The target is a head-to-tail stopper protein from Micrococcales, and the sequence used here may be just one domain of it: MSELDDFYVHTVTVETLTGTDGYGRELFAAPVILTPPDTGVFVEQKRRMVRDANGAEVISESTVYGRPEAADLFLPGSRVTYRGATSHVLTVALNDSGDLELPDHIQVALT

The binder is a nanobody (VHH) of 126 residues, with this starting sequence: EVQLVESGGGVVQPGGSLRLSCAASGFTYNFLAMYWYRQAAGIERELIASIYSLGITDYVDSVKGRFTISRDNSENTMYLQMNSLRAEDTGLYYCARDGGTIRGRNLVLDIANTYWGQGTLVTVSS

Here is the predicted structure of the unmutated complex.
Amino acid sequence: MSELDDFYVHTVTVETLTGTDGYGRELFAAPVILTPPDTGVFVEQKRRMVRDANGAEVISESTVYGRPEAADLFLPGSRVTYRGATSHVLTVALNDSGDLELPDHIQVALT
Amino acid sequence: EVQLVESGGGVVQPGGSLRLSCAASGFTYNFLAMYWYRQAAGIERELIASIYSLGITDYVDSVKGRFTISRDNSENTMYLQMNSLRAEDTGLYYCARDGGTIRGRNLVLDIANTYWGQGTLVTVSS
């Protein structure tokens, strides 16, 4: 049990990007609800500049903090809905503290 | 070096059951989604089941209720329990996994089918 478990008090719905059809339409997995106490996240609504997988600088409007086991739900391009607003995953970062003694977590940058 | 090794295939009668296993090794980041695909003769490889590190699962409609995917993160192993097998389930079953590398503080994720096993044959026949 992580010290961060009490921190993860928010609920999101994630539709993981699974591919693109032959017409360029994005394909998404069935919605998954991530919710306290077991699968919850923390959403920080703070604008920041991030680099995407292609190296381009893009603006992120919010960040999802979560357990490392959730990383594979948040592939770049996945849809994340929080309190009725839907955003897309830009990047996933691990342990963004720079200190290996801090509890493990992920940071998911959203559009 | 990364490896995915499937086992458990064989010949069964219609209505029978099999349990497939996929052992993963050599990965530097283990919280990545795993998948079962199958390929029948003359047909493109088909994704049939997915499982995420949190244990969330998804299935194609043709196997829902008959197949159960599971994983043991401590053993880095995935399973497929196949019940009520039908002739149309005959095919080569592949284990697959997302790729992921750590670059500095970032996890660089690849979409599914980055790594594949060699397949295990399932034949459903009278």

The site on the target includes a helical stretch with Pro68, Glu69, Asp72 and Leu73, a loop carrying Leu75 and Pro76, and a strand from Thr91 to Asn95 that leads into another loop. Residues around Thr16 and Val32 also take part. Numbering is sequential along each chain and follows no antibody scheme.

None of these binders has been made or tested, so all structures and outcomes are computed. Each variant is built from the baseline, the best design so far, and compared with it.

What consequence does A33Y + Y52N have for binding to the target?

Prediction: Binding becomes much weaker. In the baseline, Ala33 of the binder's CDR1 sits against target Asp72 and hydrogen-bonds to it through its backbone, while Tyr52 of CDR2 covers target Thr16, Asp72 and Leu73. The variant cannot be placed reliably on the target, so its contacts are unknown. Crowding at position 33 and lost surface at position 52 are both plausible causes.

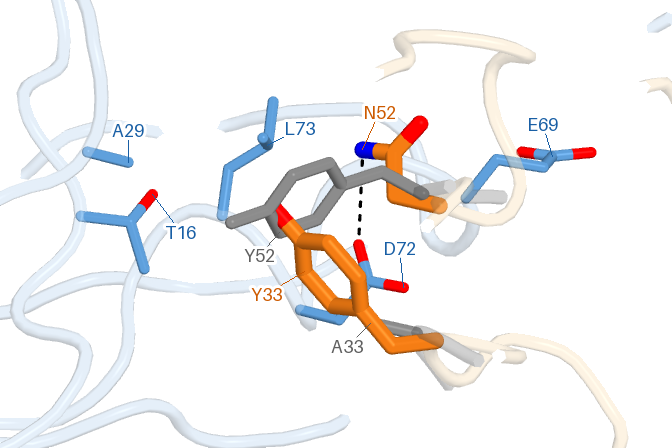
A33Y + Y52N near target Thr16, Glu69, Asp72 and Leu73, with old side chains in gray, new ones in orange and target residues in blue. Here and below, any dashes link polar atoms that lie close in one sampled model; only those that persist from model to model count as bonds in the text.

How is the thermodynamic favourability of binding affected by A33Y + D58N?

Prediction: It goes down sharply. Asp58 in CDR2 only grazes target Ala29 and Ala30, whereas binder Ala33 lies directly against target Asp72. Again no dependable complex emerges. Suspicion falls on A33Y, since a large ring may push the backbone away from Asp72, but neither variant isolates that replacement.

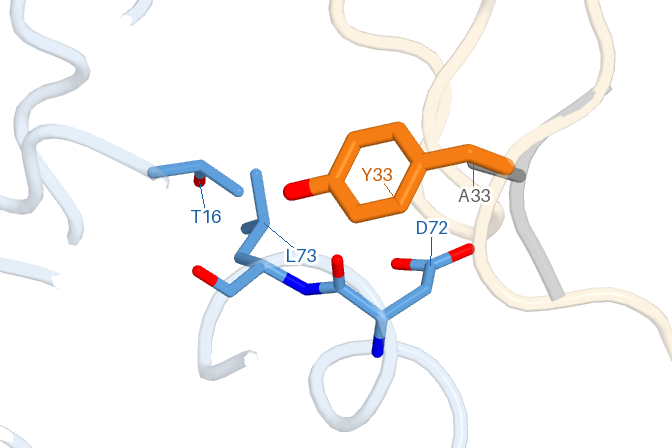
A33Y, laid onto the baseline's pose, with target Thr16, Asp72 and Leu73.

Would A33G + L109D disrupt binding to the target?

Prediction: Yes, binding is severely disrupted. The variant, whose position on the target is uncertain, lacks both the Ala33 methyl group beside target Asp72 and the CDR3 leucine resting on target Leu75. Glycine may loosen CDR1, and aspartate would bring a charge to a nonpolar surface, where shedding water is costly. Either could be responsible.

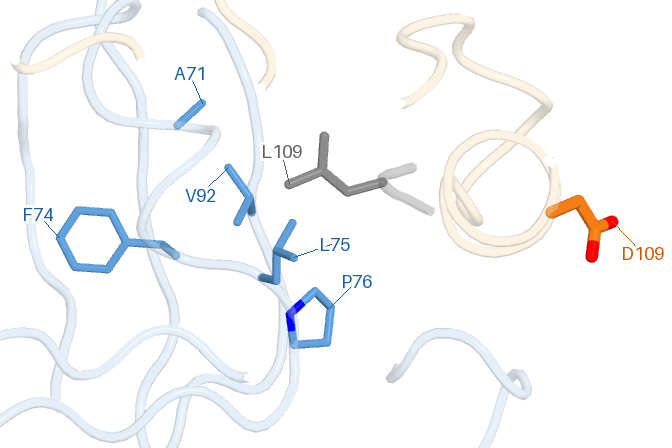
L109D, laid onto the baseline's pose, with target Ala71, Leu75, Pro76 and Val92.

Does R105Y damage binding to the target?

Prediction: It does; binding suffers greatly. Arg105 in CDR3 shares a backbone-to-backbone hydrogen bond with target Leu94, and with tyrosine there is no convincing bound arrangement. Tyrosine has the same backbone groups, so that contact alone does not explain the loss. Perhaps a rigid, neutral ring suits this loop less well than a flexible, charged chain.

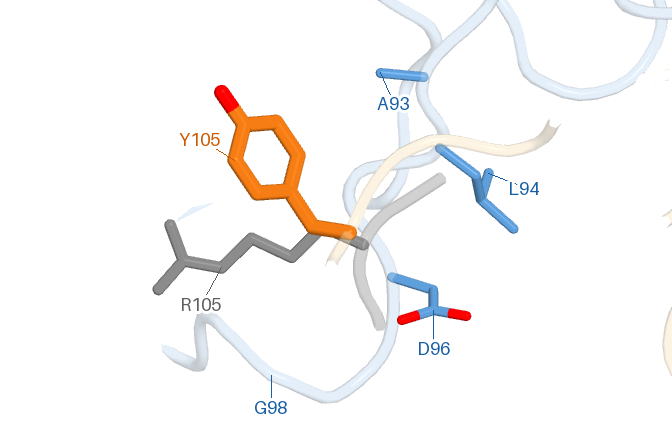
R105Y beside target Ala93, Leu94, Asp96 and Gly98.

Which direction does binding move with F31G + N106G?

Prediction: Downward. Phe31 in CDR1 lies against target Pro68 and Glu69, while Asn106 in CDR3 only brushes the target strand from Val92 to Leu94. The variant's contacts cannot be read with confidence. Glycine removes a side chain and frees the backbone, so lost packing and floppier loops may both contribute.

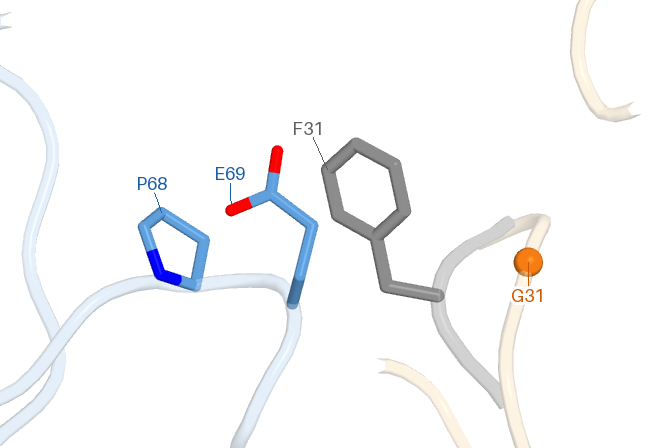
F31G, laid onto the baseline's pose, with target Pro68 and Glu69.

What does L107N do to the binder's hold on the target?

Prediction: Binding becomes much weaker. Leu107 in CDR3 forms a backbone hydrogen bond with the backbone of target Val92 and nestles against target Leu94. With asparagine, the binder finds no clear seat. The two side chains are similar in size, which suggests that nonpolar character matters beside this strand.

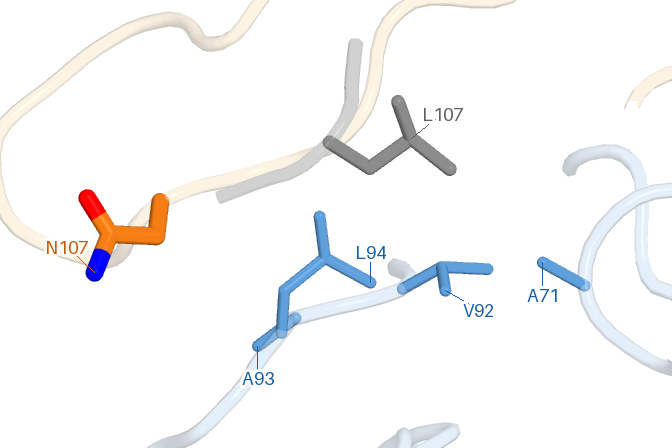
L107N, laid onto the baseline's pose, with target Ala71, Val92, Ala93 and Leu94.

How does Y52I affect the favourability of binding?

Prediction: It goes down steeply. Here binder Tyr52 changes alone, and that is enough to leave the complex poorly defined. Isoleucine is hydrophobic, but it is short and branched, and probably cannot span target Thr16, Asp72 and Leu73 as the flat tyrosine ring does.

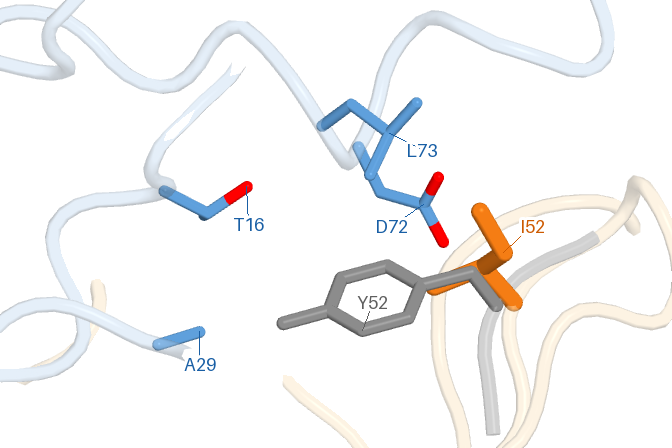
Y52I beside target Thr16, Ala29, Asp72 and Leu73.

Would I102R disrupt binding to the target?

Prediction: No, it enhances binding, and this variant becomes the baseline. Ile102 in CDR3 leans on target Leu94, whereas arginine makes only glancing contact with target Asp96. Elsewhere, binder Asp58 settles against target Ala29, and binder Ser53 loses a hydrogen bond to target Asp72. Attraction between arginine and the negatively charged Asp96 may help, though so light a contact does not establish the cause.

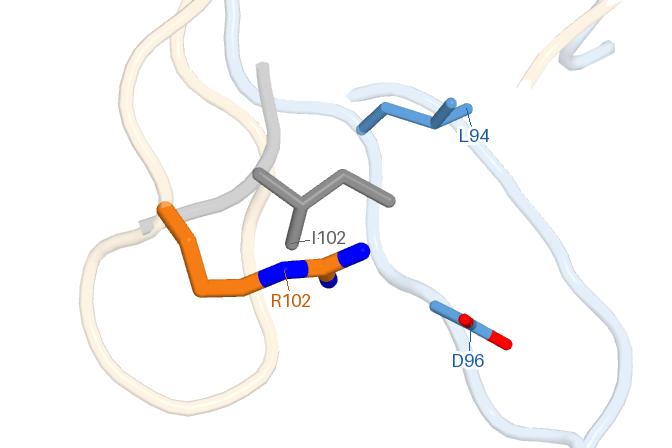
I102R beside target Leu94 and Asp96.

Does D110V harm binding to the target?

Prediction: It does; binding suffers. Asp110 in CDR3 rests against target Ala53, while valine only skims Ala53 and Pro76. Binder Arg103 also loses its hydrogen bond to the backbone of target Ala53, and binder Leu109 comes away from target Leu75. The aspartate may therefore help shape CDR3 so that its neighbours reach the target.

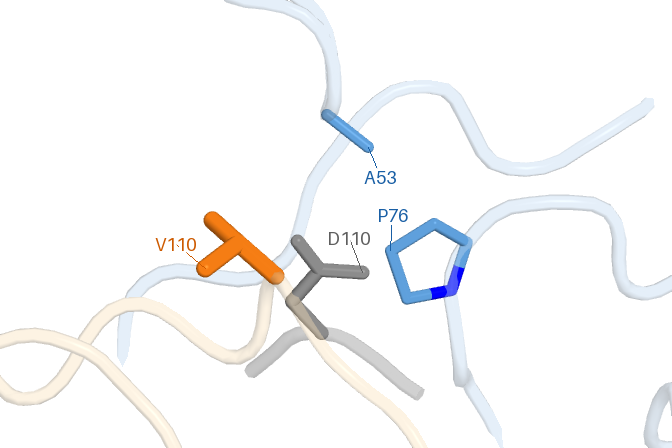
D110V beside target Ala53 and Pro76.

Which way does binding move with Y52W?

Prediction: Far downward. Tryptophan keeps an aromatic ring system where binder Tyr52 meets target Thr16, Asp72 and Leu73, yet it yields no trustworthy complex. Aromatic character alone is apparently not enough, and the larger double ring may not fit the space.

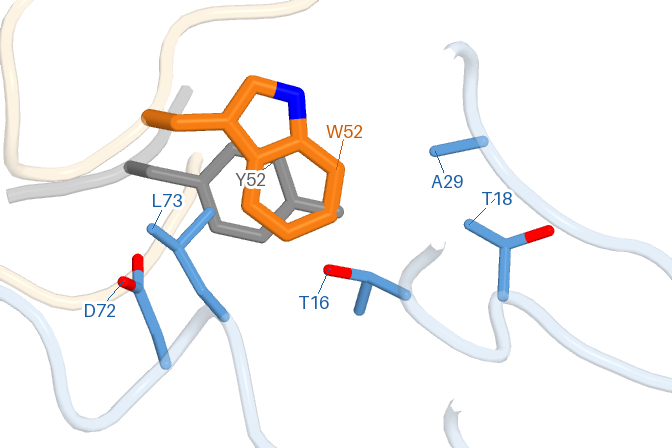
Y52W beside target Thr16, Thr18, Asp72 and Leu73.

What consequence does I56Q have for binding?

Prediction: Binding becomes much weaker. Ile56 in CDR2 forms a small hydrophobic cluster with target Val32 and Leu73. With glutamine, the binder's placement is unresolved. A flexible chain ending in a polar amide is probably a poor partner for these side chains, which cannot offer it hydrogen bonds.

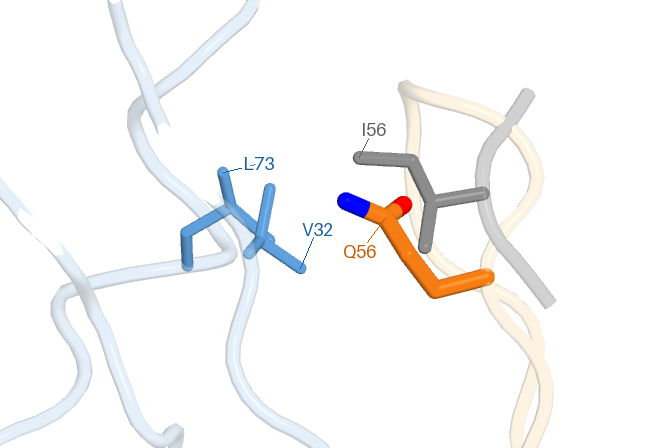
I56Q beside target Val32 and Leu73.

How is the favourability of binding affected by Y52H?

Prediction: It goes down, though less steeply than with isoleucine or tryptophan. Histidine stays against target Asp72 and Leu73 and adds a hydrogen bond to Asp72, but no longer reaches Thr16. Binder Tyr29 gains contact with target Ala71 and a hydrogen bond to the Pro68 backbone, and binder Ser53 regains its bond to Asp72. Against this, binder Ala33, Leu47 and Asp58 lose their packing with target Asp72, Thr18 and Ala29, respectively. The smaller ring seems to preserve part of tyrosine's fit, without the added hydrogen bonds making up for the rest.

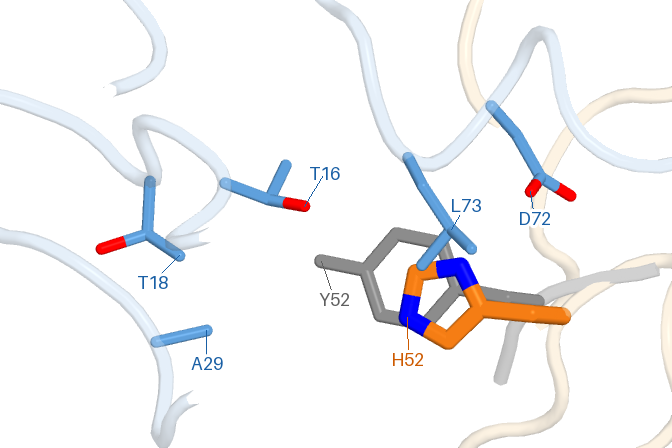
Y52H beside target Thr16, Thr18, Ala29, Asp72 and Leu73.

Would Y52K disrupt binding to the target?

Prediction: Yes, binding is badly disrupted. Lysine could in principle pair with target Asp72, but no well-defined complex appears. Its thin, mobile chain probably cannot replace the broad face that tyrosine presents to target Thr16, Asp72 and Leu73. A nearby opposite charge does not guarantee a good fit.

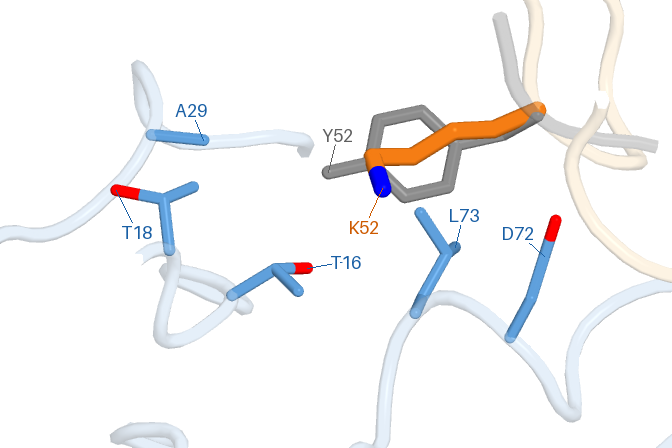
Y52K beside target Thr16, Thr18, Asp72 and Leu73.

Does L107R damage binding to the target?

Prediction: It does; binding suffers heavily. In the current baseline, binder Leu107 both touches target Leu94 and shares a backbone hydrogen bond with it. Arginine leaves the binding mode in doubt, even with target Asp96 nearby. Together with L107N, this suggests that the position needs a nonpolar side chain.

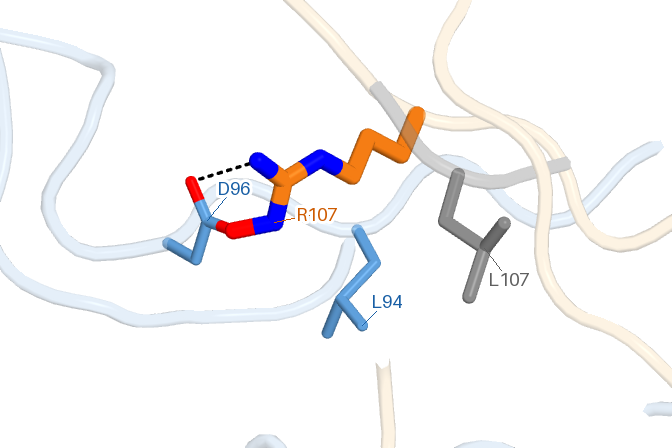
L107R beside target Leu94 and Asp96.

Which direction does binding move with V108Y + T114L?

Prediction: Upward, and both CDR3 replacements enter the baseline. Val108 scarcely reaches target Val92 and Ala93, whereas tyrosine lies against Thr91 and Ala93 on that strand. Position 114 has no lasting target contact with either side chain. Binder Asp110 gains contact with target Pro76, and binder Ile111 with target Thr18 and Leu75, while binder Tyr52 parts from target Thr16 and binder Leu109 from Leu75. Better coverage of the strand by tyrosine is a plausible explanation, but an indirect contribution from T114L cannot be excluded.

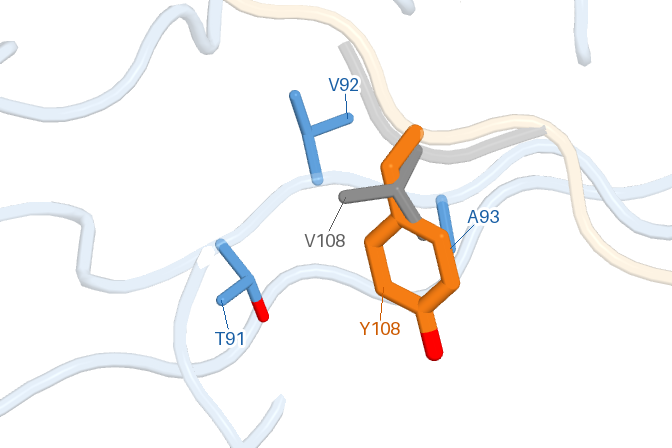
V108Y beside target Thr91, Val92 and Ala93.

What consequence does F31G alone have for binding?

Prediction: Binding becomes much weaker. Without the Phe31 ring against target Pro68 and Glu69, the binder cannot be positioned with any certainty. Aromatic rings often stack well on proline, and glycine may both forfeit that fit and loosen CDR1. The drop is larger than for F31G + N106G, but the baselines differ, so it does not follow that N106G helps.

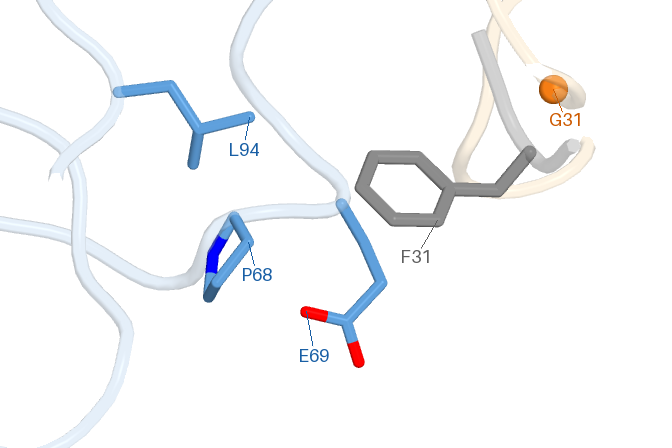
F31G beside target Pro68, Glu69 and Leu94.

How is the thermodynamic favourability of binding affected by D98I?

Prediction: It goes up greatly, and the replacement is kept. Asp98 in CDR3 hardly meets target Leu75, whereas isoleucine fits against it. Binder Tyr52 also recovers its contact with target Thr16, and binder Arg105 comes to rest on target Ser97. The likely reason for the gain is that a hydrophobic partner for Leu75 replaces a charge that is costly to bury.

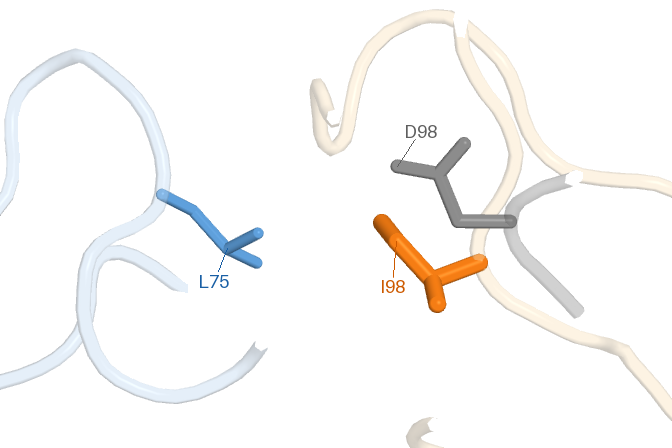
D98I beside target Leu75.

The best design overall carries D98I + I102R + V108Y + T114L. It is predicted to bind far better than the starting design, and its interface is modelled with confidence. Its sequence is: EVQLVESGGGVVQPGGSLRLSCAASGFTYNFLAMYWYRQAAGIERELIASIYSLGITDYVDSVKGRFTISRDNSENTMYLQMNSLRAEDTGLYYCARIGGTRRGRNLYLDIANLYWGQGTLVTVSS

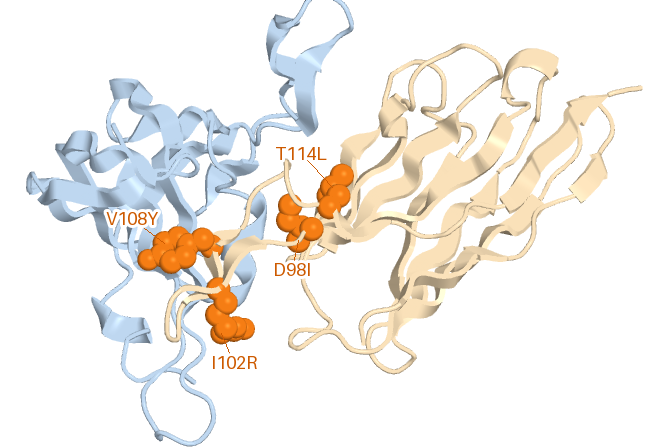
The whole final complex, with the target in pale blue, the binder in pale orange and the side chains that differ from the start as orange spheres.

What, then, does this target want from a binder? Around its helical stretch, the predictions favour a close match of shape. Binder Phe31 supplies a ring for target Pro68 and Glu69, and binder Ile56 a hydrophobic partner for target Val32. Tyrosine at binder position 52 spans target Thr16, Asp72 and Leu73 and outranks every alternative tried, with histidine the least harmful. The small Ala33, whose backbone bonds to target Asp72, seems worth keeping, although it is only ever replaced alongside another residue.

Along the target's strand and the loop beyond it, the final model pairs the backbones of binder Arg105, Leu107 and Leu109 with those of target Asp96, Leu94 and Val92, respectively. Here the predictions favour arginine at binder positions 102 and 105, leucine at 107 and probably tyrosine at 108. Target Leu75 is met by the nonpolar Ile98 and Ile111 of the binder, while binder position 110 does better with aspartate than with valine, so added hydrophobicity does not help everywhere.

The predictions advise against stripping the side chain from binder position 31, reshaping the ring at 52, putting tyrosine at 105, or placing polar or charged side chains at 56, 98 and 107, where the target presents valine and leucine.